# Shaping a minibinder against a DUF2795 protein

The target is a DUF2795 domain-containing protein, possibly just one domain of it, and the binder is a helical miniprotein of 71 residues. All structures and binding outcomes described here are computed rather than measured.

Target sequence: MTESAIPGESIDLQIADVLSGVTYPLNKDALVDAAREAGASNEVLSMLDGLPEQDYADIESVTKLIGSNFGPGLGI

Starting design: SLSEEEKKEIAYRIMEMLYEIVKRRVKNPRVVRIFERIILKVKRKKVPYKNLKIIAEILMRIAIRLLRAQQ

Structure prediction before any mutation:
């Protein structure tokens, strides 16, 4: 059993946990590594691994690409 | 207008308020622990307001979703 076994209802929380703990800028591989260290589920790891291979300057640059759950609505 | 430090203090207070609600209302201890961990990390790393605002907004949306699911 992996230590990342938080069910899907908490995917948003896992992503917030990862994104709050990293230093920007960083690339996709560093995001995936940080998520793995945080114990993120395989679903979160796959989502982050699917991001474009580029440097991410801030949280917004990542959340824009993850999907509608984190899209522009975060800018209140 | 508010300074960056004043805006960060407001964001911290909002996040702390959300944590107290989640701690009281959400039964899953892993969820509660992760909420606390996120708040501690943003304070420890002194996350700039630009990113802090986004994290606070995410936590608010998650808290609302969690509270709806328990009604």
């Amino acid at each position: 059993m992996t230590e990342s076994a938080i069910p899907g209802e908490s995917i948003d929380l896992q992503i917030a946990d990862v994104l709050s703990g990293v230093t920007y800028p960083l690339n996709k591989d560093a995001l995936v590594d940080a998520a793995r260290e945080a114990g993120a589920s395989n679903e979160v790891l796959s989502m982050l691994d699917g991001l474009p291979e580029q440097d991410y300057a801030d949280i917004e640059s990542v959340t824009k690409l993850i999907g509608s759950n984190f899209g522009p609505g975060l800018g209140i | 207008s508010l300074s960056e430090e004043e805006k960060k203090e407001i964001a911290y207070r909002i996040m702390e308020m959300l944590y107290e609600i989640v701690k009281r209302r959400v039964k899953n201890p892993r969820v509660v622990r992760i909420f606390e961990r996120i708040i501690l990390k943003v304070k420890r790393k002194k996350v700039p307001y630009k990113n802090l605002k986004i994290i606070a907004e995410i936590l608010m949306r998650i808290a609302i979703r969690l509270l709806r699911a328990q009604q």

The starting design meets the target with its second and third helices. On binder helix 2, Val31, Ile34 and Phe35 gather around target Leu13, while Ile38 lies against target Ala16 and Asp17. Binder Arg37 and Lys41 form salt bridges with that aspartate.

On binder helix 3, Asn51, Ile54 and Ile55 surround target Ile59, Ile58 touches target Phe70 and Leu74, and Ile62 rests on target Asp12 and Leu13. Binder Lys50 and Arg65 pair with target Asp58 and Asp12, respectively.

Each mutant is built from and compared with the best design so far, called the incumbent.

## 1. R30E, K41E and R65W

This mutant is a far poorer predicted binder than the starting design, and it cannot be placed reliably on the target. Binder Arg30 has no steady contact to lose, but Lys41 and Arg65 ordinarily pair with target Asp17 and Asp12. Removing those positive charges and putting an acid beside Asp17 probably hurts, though the effects cannot be separated.

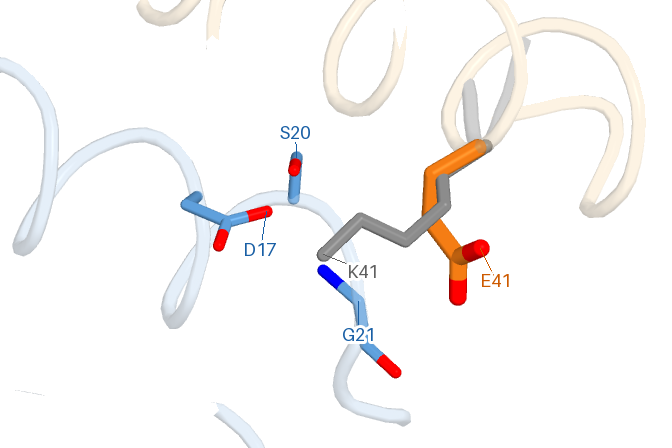
K41E laid onto the incumbent's pose, with the old side chain gray, the new one orange, and target Asp17, Ser20 and Gly21 blue. Dashes in these pictures mark polar contacts in a single prediction; the discussion ignores those that don't recur across predictions.

## 2. I62L

With I62L, the modelled interaction gets weaker. Leucine touches target Asp12 and Leu13 just as isoleucine does, yet binder Lys41 loses target Gly21 and binder Arg61 loses target Gly73. The isomers differ in where they branch, so a small change of shape may disturb the fit some distance away.

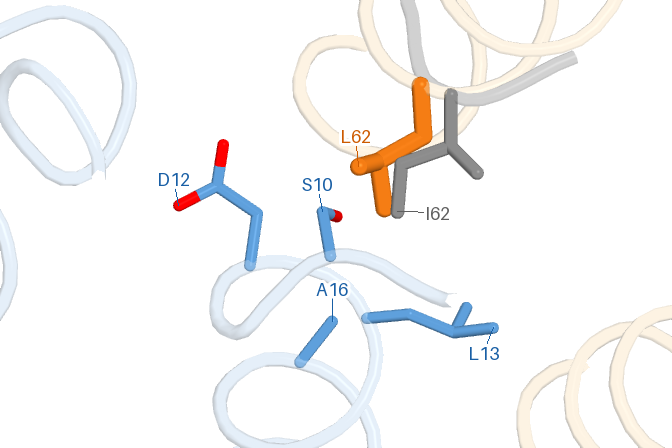
I62L beside target Ser10, Asp12, Leu13 and Ala16.

## 3. R37N, K50F and N51Y

These replacements make the design much less likely to bind, by the model, and no dependable pose emerges. They remove the charges facing target Asp17 and Asp58, along with the asparagine that hydrogen-bonds to the backbone of target Ile59. The new aromatic rings may also crowd a patch suited to polar partners.

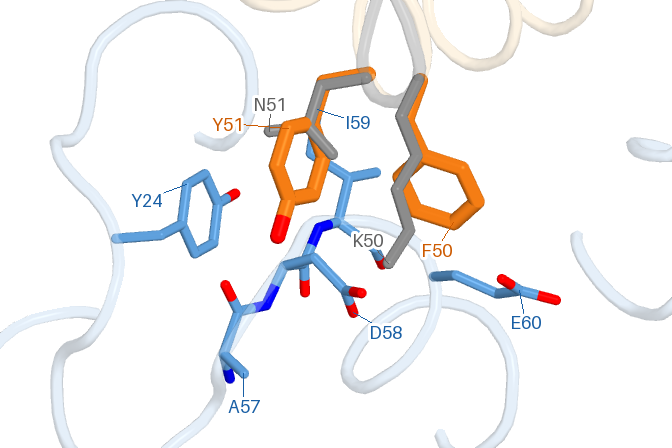
N51Y and K50F on the incumbent's pose, near target Tyr24, Asp58, Ile59 and Glu60.

## 4. N28M

Predicted binding is about the same with N28M, and the incumbent stays. Asn28, in a binder loop, has no steady partner, whereas methionine reaches target Ser4. Binder Arg61 meanwhile trades target Gly73 for Phe70. An added contact at the rim need not improve a design.

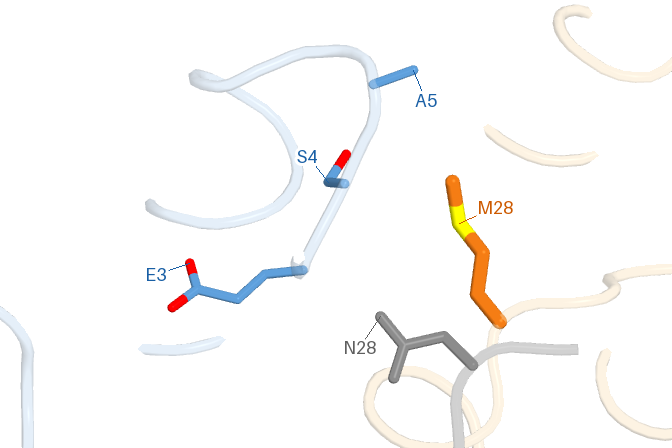
N28M near target Glu3, Ser4 and Ala5.

## 5. F35H, K41D and L59Y

The result is a much poorer predicted binder, with no trustworthy placement. In the incumbent, Phe35 leans on target Leu13 and Leu59 grazes it, so histidine and tyrosine bring polar groups toward a hydrophobic spot. Aspartate at binder position 41 would also face target Asp17, and repulsion is a plausible contributor.

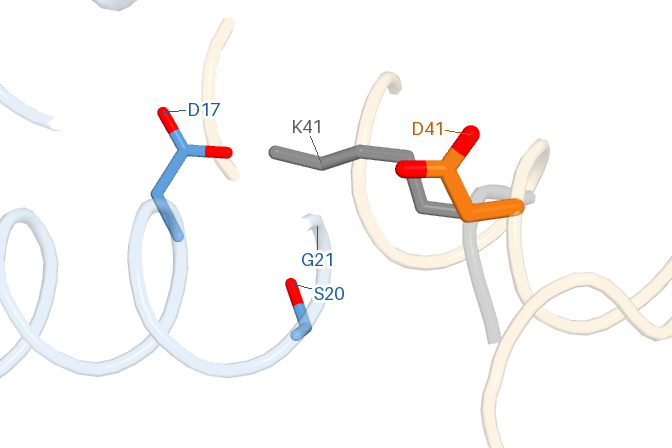
K41D overlaid on the incumbent's pose, with target Asp17, Ser20 and Gly21.

## 6. K53E

K53E is less likely to bind, by the model. Neither residue at this helix 3 position holds a steady target contact, but the binder shifts. It gains contacts with target Ser10, Gln14 and Ser20, while its Ile34 leaves target Asp17 and its Lys41 and Lys45 leave target Gly21. The local contacts do not explain the movement.

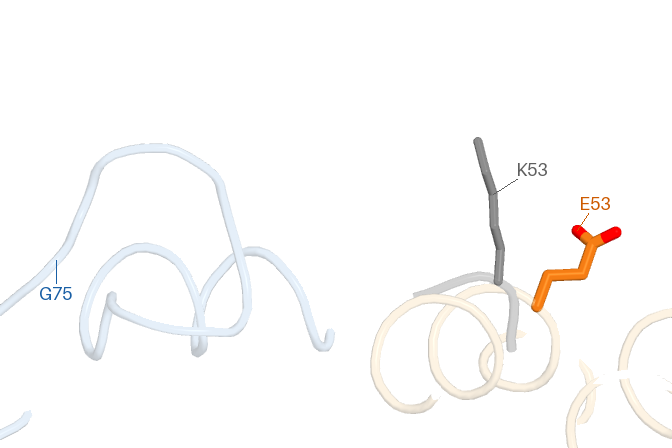
K53E shown with target Gly75.

## 7. K53Y

The modelled interaction also gets weaker with K53Y. Tyrosine finds no steady partner, and the pose again shifts, losing the same packing against target Asp17 and Gly21 despite new contacts with target Ser20 and Val22. Since a neutral and an acidic replacement both fare worse, lysine's positive charge may help indirectly against this acidic target.

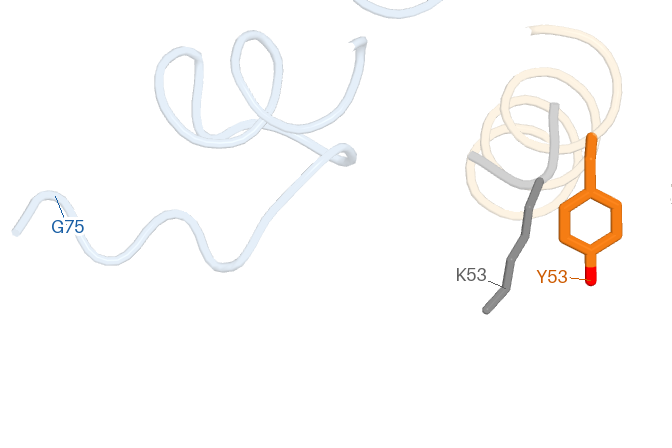
K53Y shown with target Gly75.

## 8. I38K, I54R and L59I

This combination is a far poorer predicted binder, and its position on the target is uncertain. Binder Ile38 normally covers target Ala16 and Asp17, and binder Ile54 covers target Ile59 and Glu60. Long, charged side chains may fit these packing sites badly even with acids nearby. The share of L59I, at the fringe of the interface, is unknown.

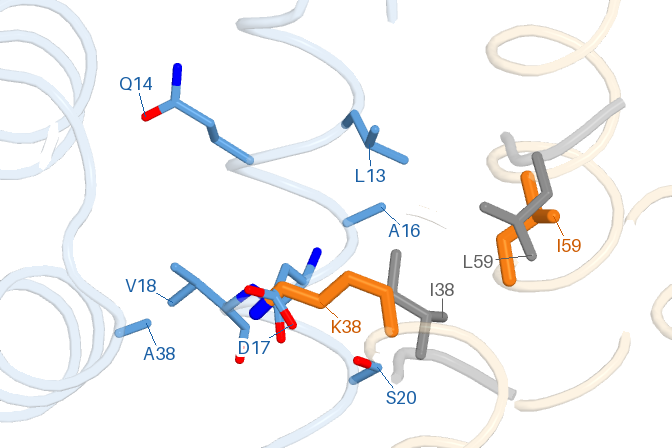
I38K and L59I on the incumbent's pose, near target Leu13, Ala16, Asp17 and Ser20.

## 9. R37Y, E57S and R61N

Here the modelled interaction gets much weaker. In a shifted pose, binder Ser57 hydrogen-bonds to the backbone of target Pro72, and binder Asn61 bonds to the backbone of target Asn69 in place of arginine's link to Gly73. Binder Tyr37, however, has no steady contact. The new hydrogen bonds apparently cannot offset the shift and the lost salt bridge to target Asp17.

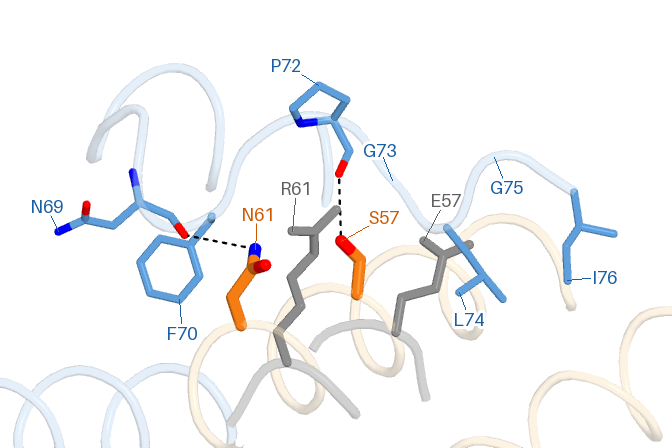
R61N and E57S beside target Asn69, Pro72, Gly73 and Leu74.

## 10. K41H, N51W and E57S

By the model, this mutant is far less likely to bind, and it has no convincing pose. Histidine is shorter than lysine and mostly neutral, so it probably serves target Asp17 poorly. Tryptophan may be too bulky where binder Asn51 meets the backbone of target Ile59. Binder Glu57 has only glancing contacts to give up.

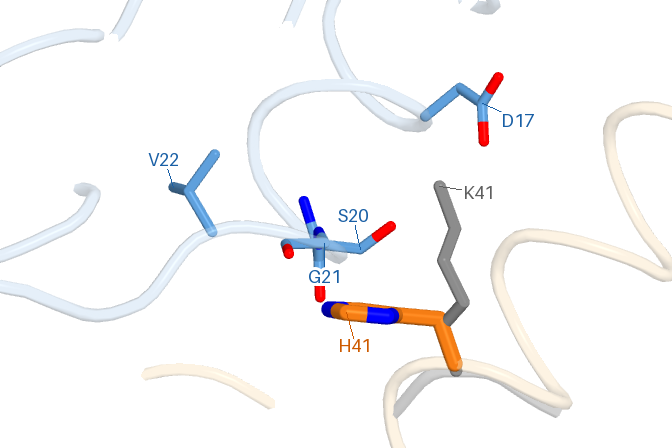
K41H placed on the incumbent's pose, with target Asp17, Ser20, Gly21 and Val22.

## 11. E57V

E57V leaves the modelled interaction essentially unchanged and is not kept. On binder helix 3, Glu57 only brushes target Leu74 and Ile76, and valine makes no lasting contact. Binder Arg61 loses its hold on target Gly73, which suggests that this link is dispensable.

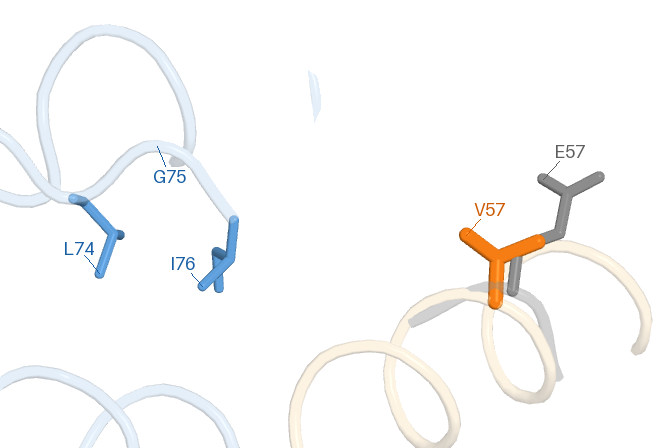
E57V near target Leu74, Gly75 and Ile76.

## 12. K41I

K41I alone gives a far poorer predicted binder, with no reliable pose. From binder helix 2, Lys41 pairs with the side chain of target Asp17, hydrogen-bonds to its backbone and lies against target Gly21. Isoleucine offers neither the charge nor the side-chain hydrogen bond. This isolates a position altered in mutants 1, 5 and 10, and suggests that losing the lysine could be enough to explain them.

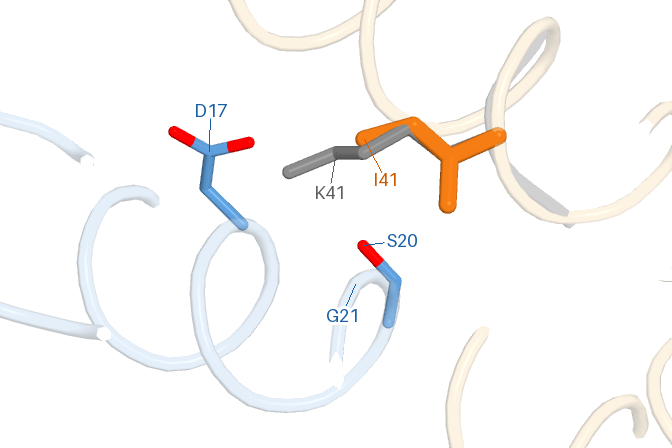
K41I superimposed on the incumbent's pose, with target Asp17, Ser20 and Gly21.

## 13. I58L

I58L gives a better predicted binder and becomes the incumbent. Isoleucine at this helix 3 position contacts Phe70 and Leu74 near the target's C-terminus, whereas leucine settles against Ala16 on a target helix. Binder Arg61 again lets go of target Gly73. Leucine's more distant branch may fit the helical surface better. The same exchange hurts at binder position 62, so the choice between isomers depends on the site.

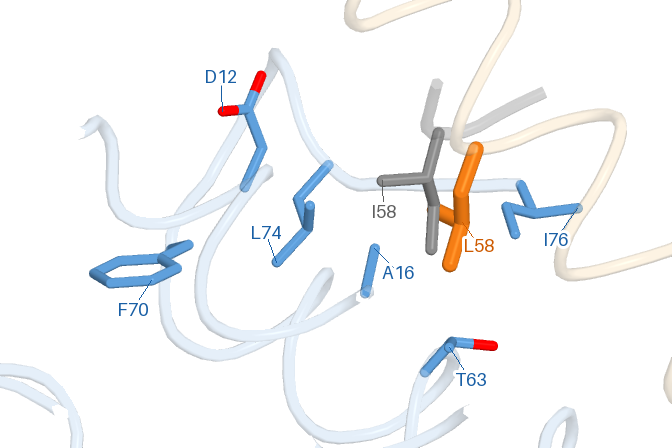
I58L among target Asp12, Ala16, Thr63, Phe70, Leu74 and Ile76.

## 14. I34V, V47H and A63T

The modelled interaction gets stronger, and these replacements join I58L in the new incumbent. Binder Val34 keeps isoleucine's contacts with target Leu13 and Asp17 but drops Glu9. In the binder loop, where Val47 has no steady partner, histidine hydrogen-bonds to the backbone of target Ser20 and nestles against Ser20 and Tyr24. Binder Lys45 gains target Val22, while binder position 63 stays out of contact. The histidine is a tempting explanation, but this mutant cannot assign credit.

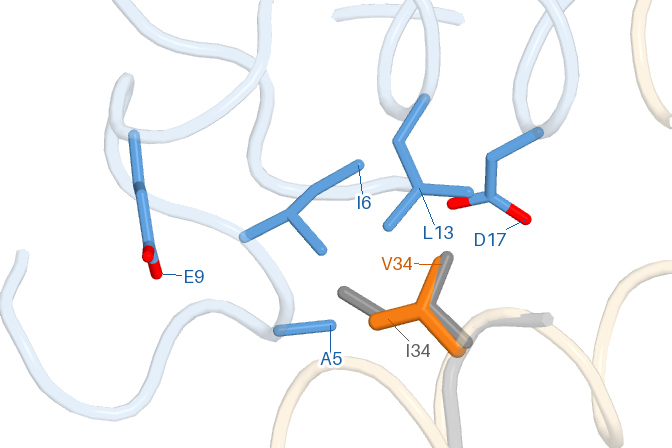
I34V beside target Glu9, Leu13 and Asp17.

## 15. R37Y, V42N and R65L

Compared with the new incumbent, this is a much poorer predicted binder. Binder Asn42 turns a faint touch on target Ser20 into a hydrogen bond. However, replacing the arginines removes their salt bridges to target Asp17 and Asp12 and a hydrogen bond to target Ser10, and the pose moves. Tyrosine and leucine merely skim those acids, so lost charge pairing is a likely cause.

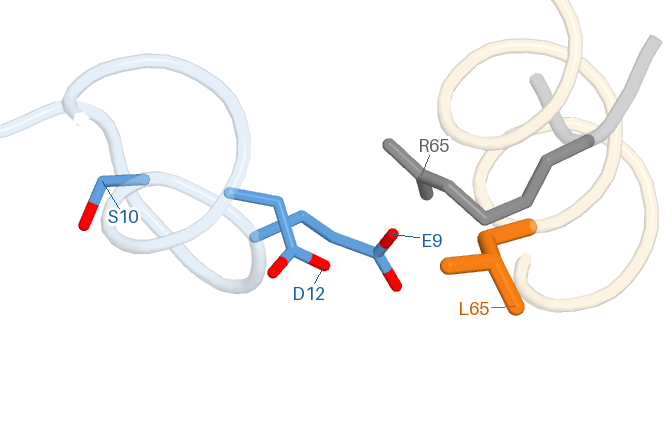
R65L near target Glu9, Ser10 and Asp12.

## 16. V31Q

V31Q is about as likely to bind as the incumbent, by the model, and is not carried forward. Glutamine on binder helix 2 rests against target Leu13, which valine now scarcely reaches. Binder Arg37 gains a hydrogen bond to the backbone of target Ala38, but binder Val34 and Leu58 lose target Asp17 and Ala16, respectively. The gains and losses may cancel.

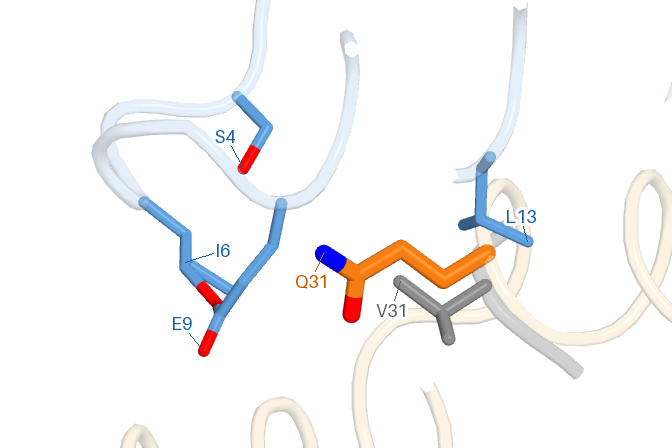
V31Q with target Ser4, Ile6, Glu9 and Leu13.

## 17. H47T

Predicted binding holds roughly level with H47T, so histidine stays. Threonine gives up this loop position's contacts with target Ser20 and Tyr24, while binder Lys41 picks up Ser20 and binder Phe35 picks up target Leu13. Either these compensate or the histidine's contacts matter little, which cautions against crediting it alone for mutant 14.

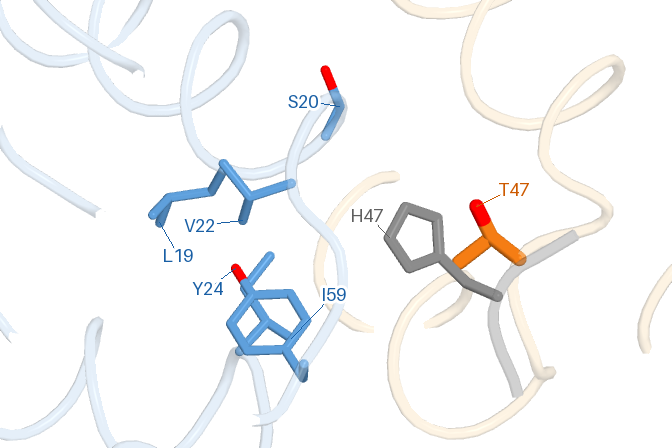
H47T near target Ser20, Val22 and Tyr24.

## 18. I54V

I54V is a comparable predicted binder, and the incumbent keeps isoleucine. The shorter side chain on binder helix 3 still meets target Ile59 but no longer reaches Glu60. The hydrophobic contact seems to be the more useful part of this position's role.

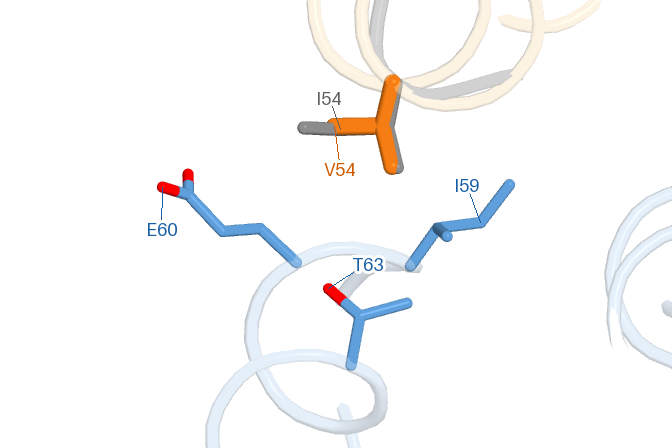
I54V beside target Ile59, Glu60 and Thr63.

## 19. H47I, N51K and R65S

With these replacements, the modelled interaction gets far weaker. Binder Ile47 and Ser65 have no steady contacts, and binder Lys51 hydrogen-bonds to the backbone of target Val22 instead of Ile59. Because position 47 tolerates threonine, suspicion falls more on the change at 51 and on losing Arg65's links to target Ser10 and Asp12, though neither is isolated.

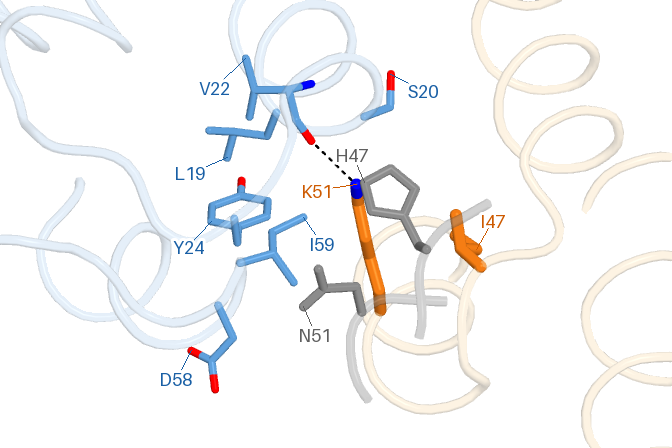
N51K and H47I near target Ser20, Val22, Tyr24 and Ile59.

## The resulting design and what the target wants

The best design overall is mutant 14, which carries I34V, V47H, I58L and A63T. It is a far better predicted binder than the start, and its interface is modelled with confidence.

Final design: SLSEEEKKEIAYRIMEMLYEIVKRRVKNPRVVRVFERIILKVKRKKHPYKNLKIIAELLMRITIRLLRAQQ

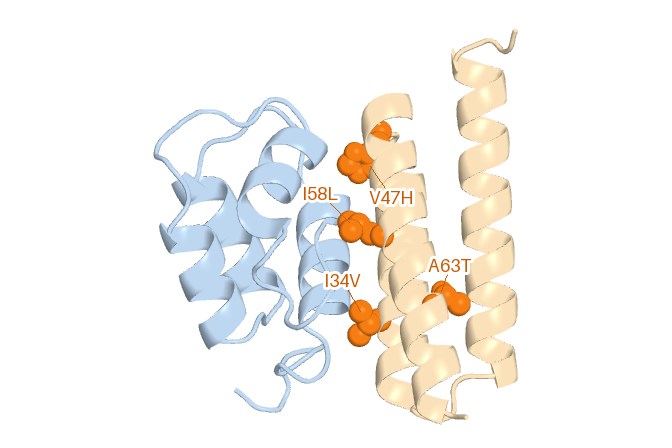
The whole final complex, with the target pale blue, the binder pale orange, and the side chains changed by I34V, V47H, I58L and A63T as orange spheres.

The predictions favor positive side chains facing the target's aspartates. The clearest case is binder Lys41 at target Asp17. Binder Arg37, Lys50 and Arg65, which pair with target Asp17, Asp58 and Asp12, also look worth keeping, as does binder Asn51 at the backbone of target Ile59. Their evidence comes only from combined replacements.

Between these polar anchors, the predictions favor well-fitted aliphatic side chains over target Leu13, Ala16 and Ile59. In the binder, that means leucine at 58 and isoleucine at 62, with either isoleucine or valine at 54. Binder Val34, Ile38 and Ile55 complete this surface. Val34, His47 and Thr63 are favored as a set, although threonine serves about as well at 47.

The predictions argue against stripping the binder's positive charges, even at Lys53, which has no steady target contact. They also disfavor combinations that put charges into packing positions 38 and 54 or larger residues at 51. The replacements tried at binder positions 28, 31 and 57 make little predicted difference, and extra contacts at the rim appear to be a poor trade for an established salt bridge.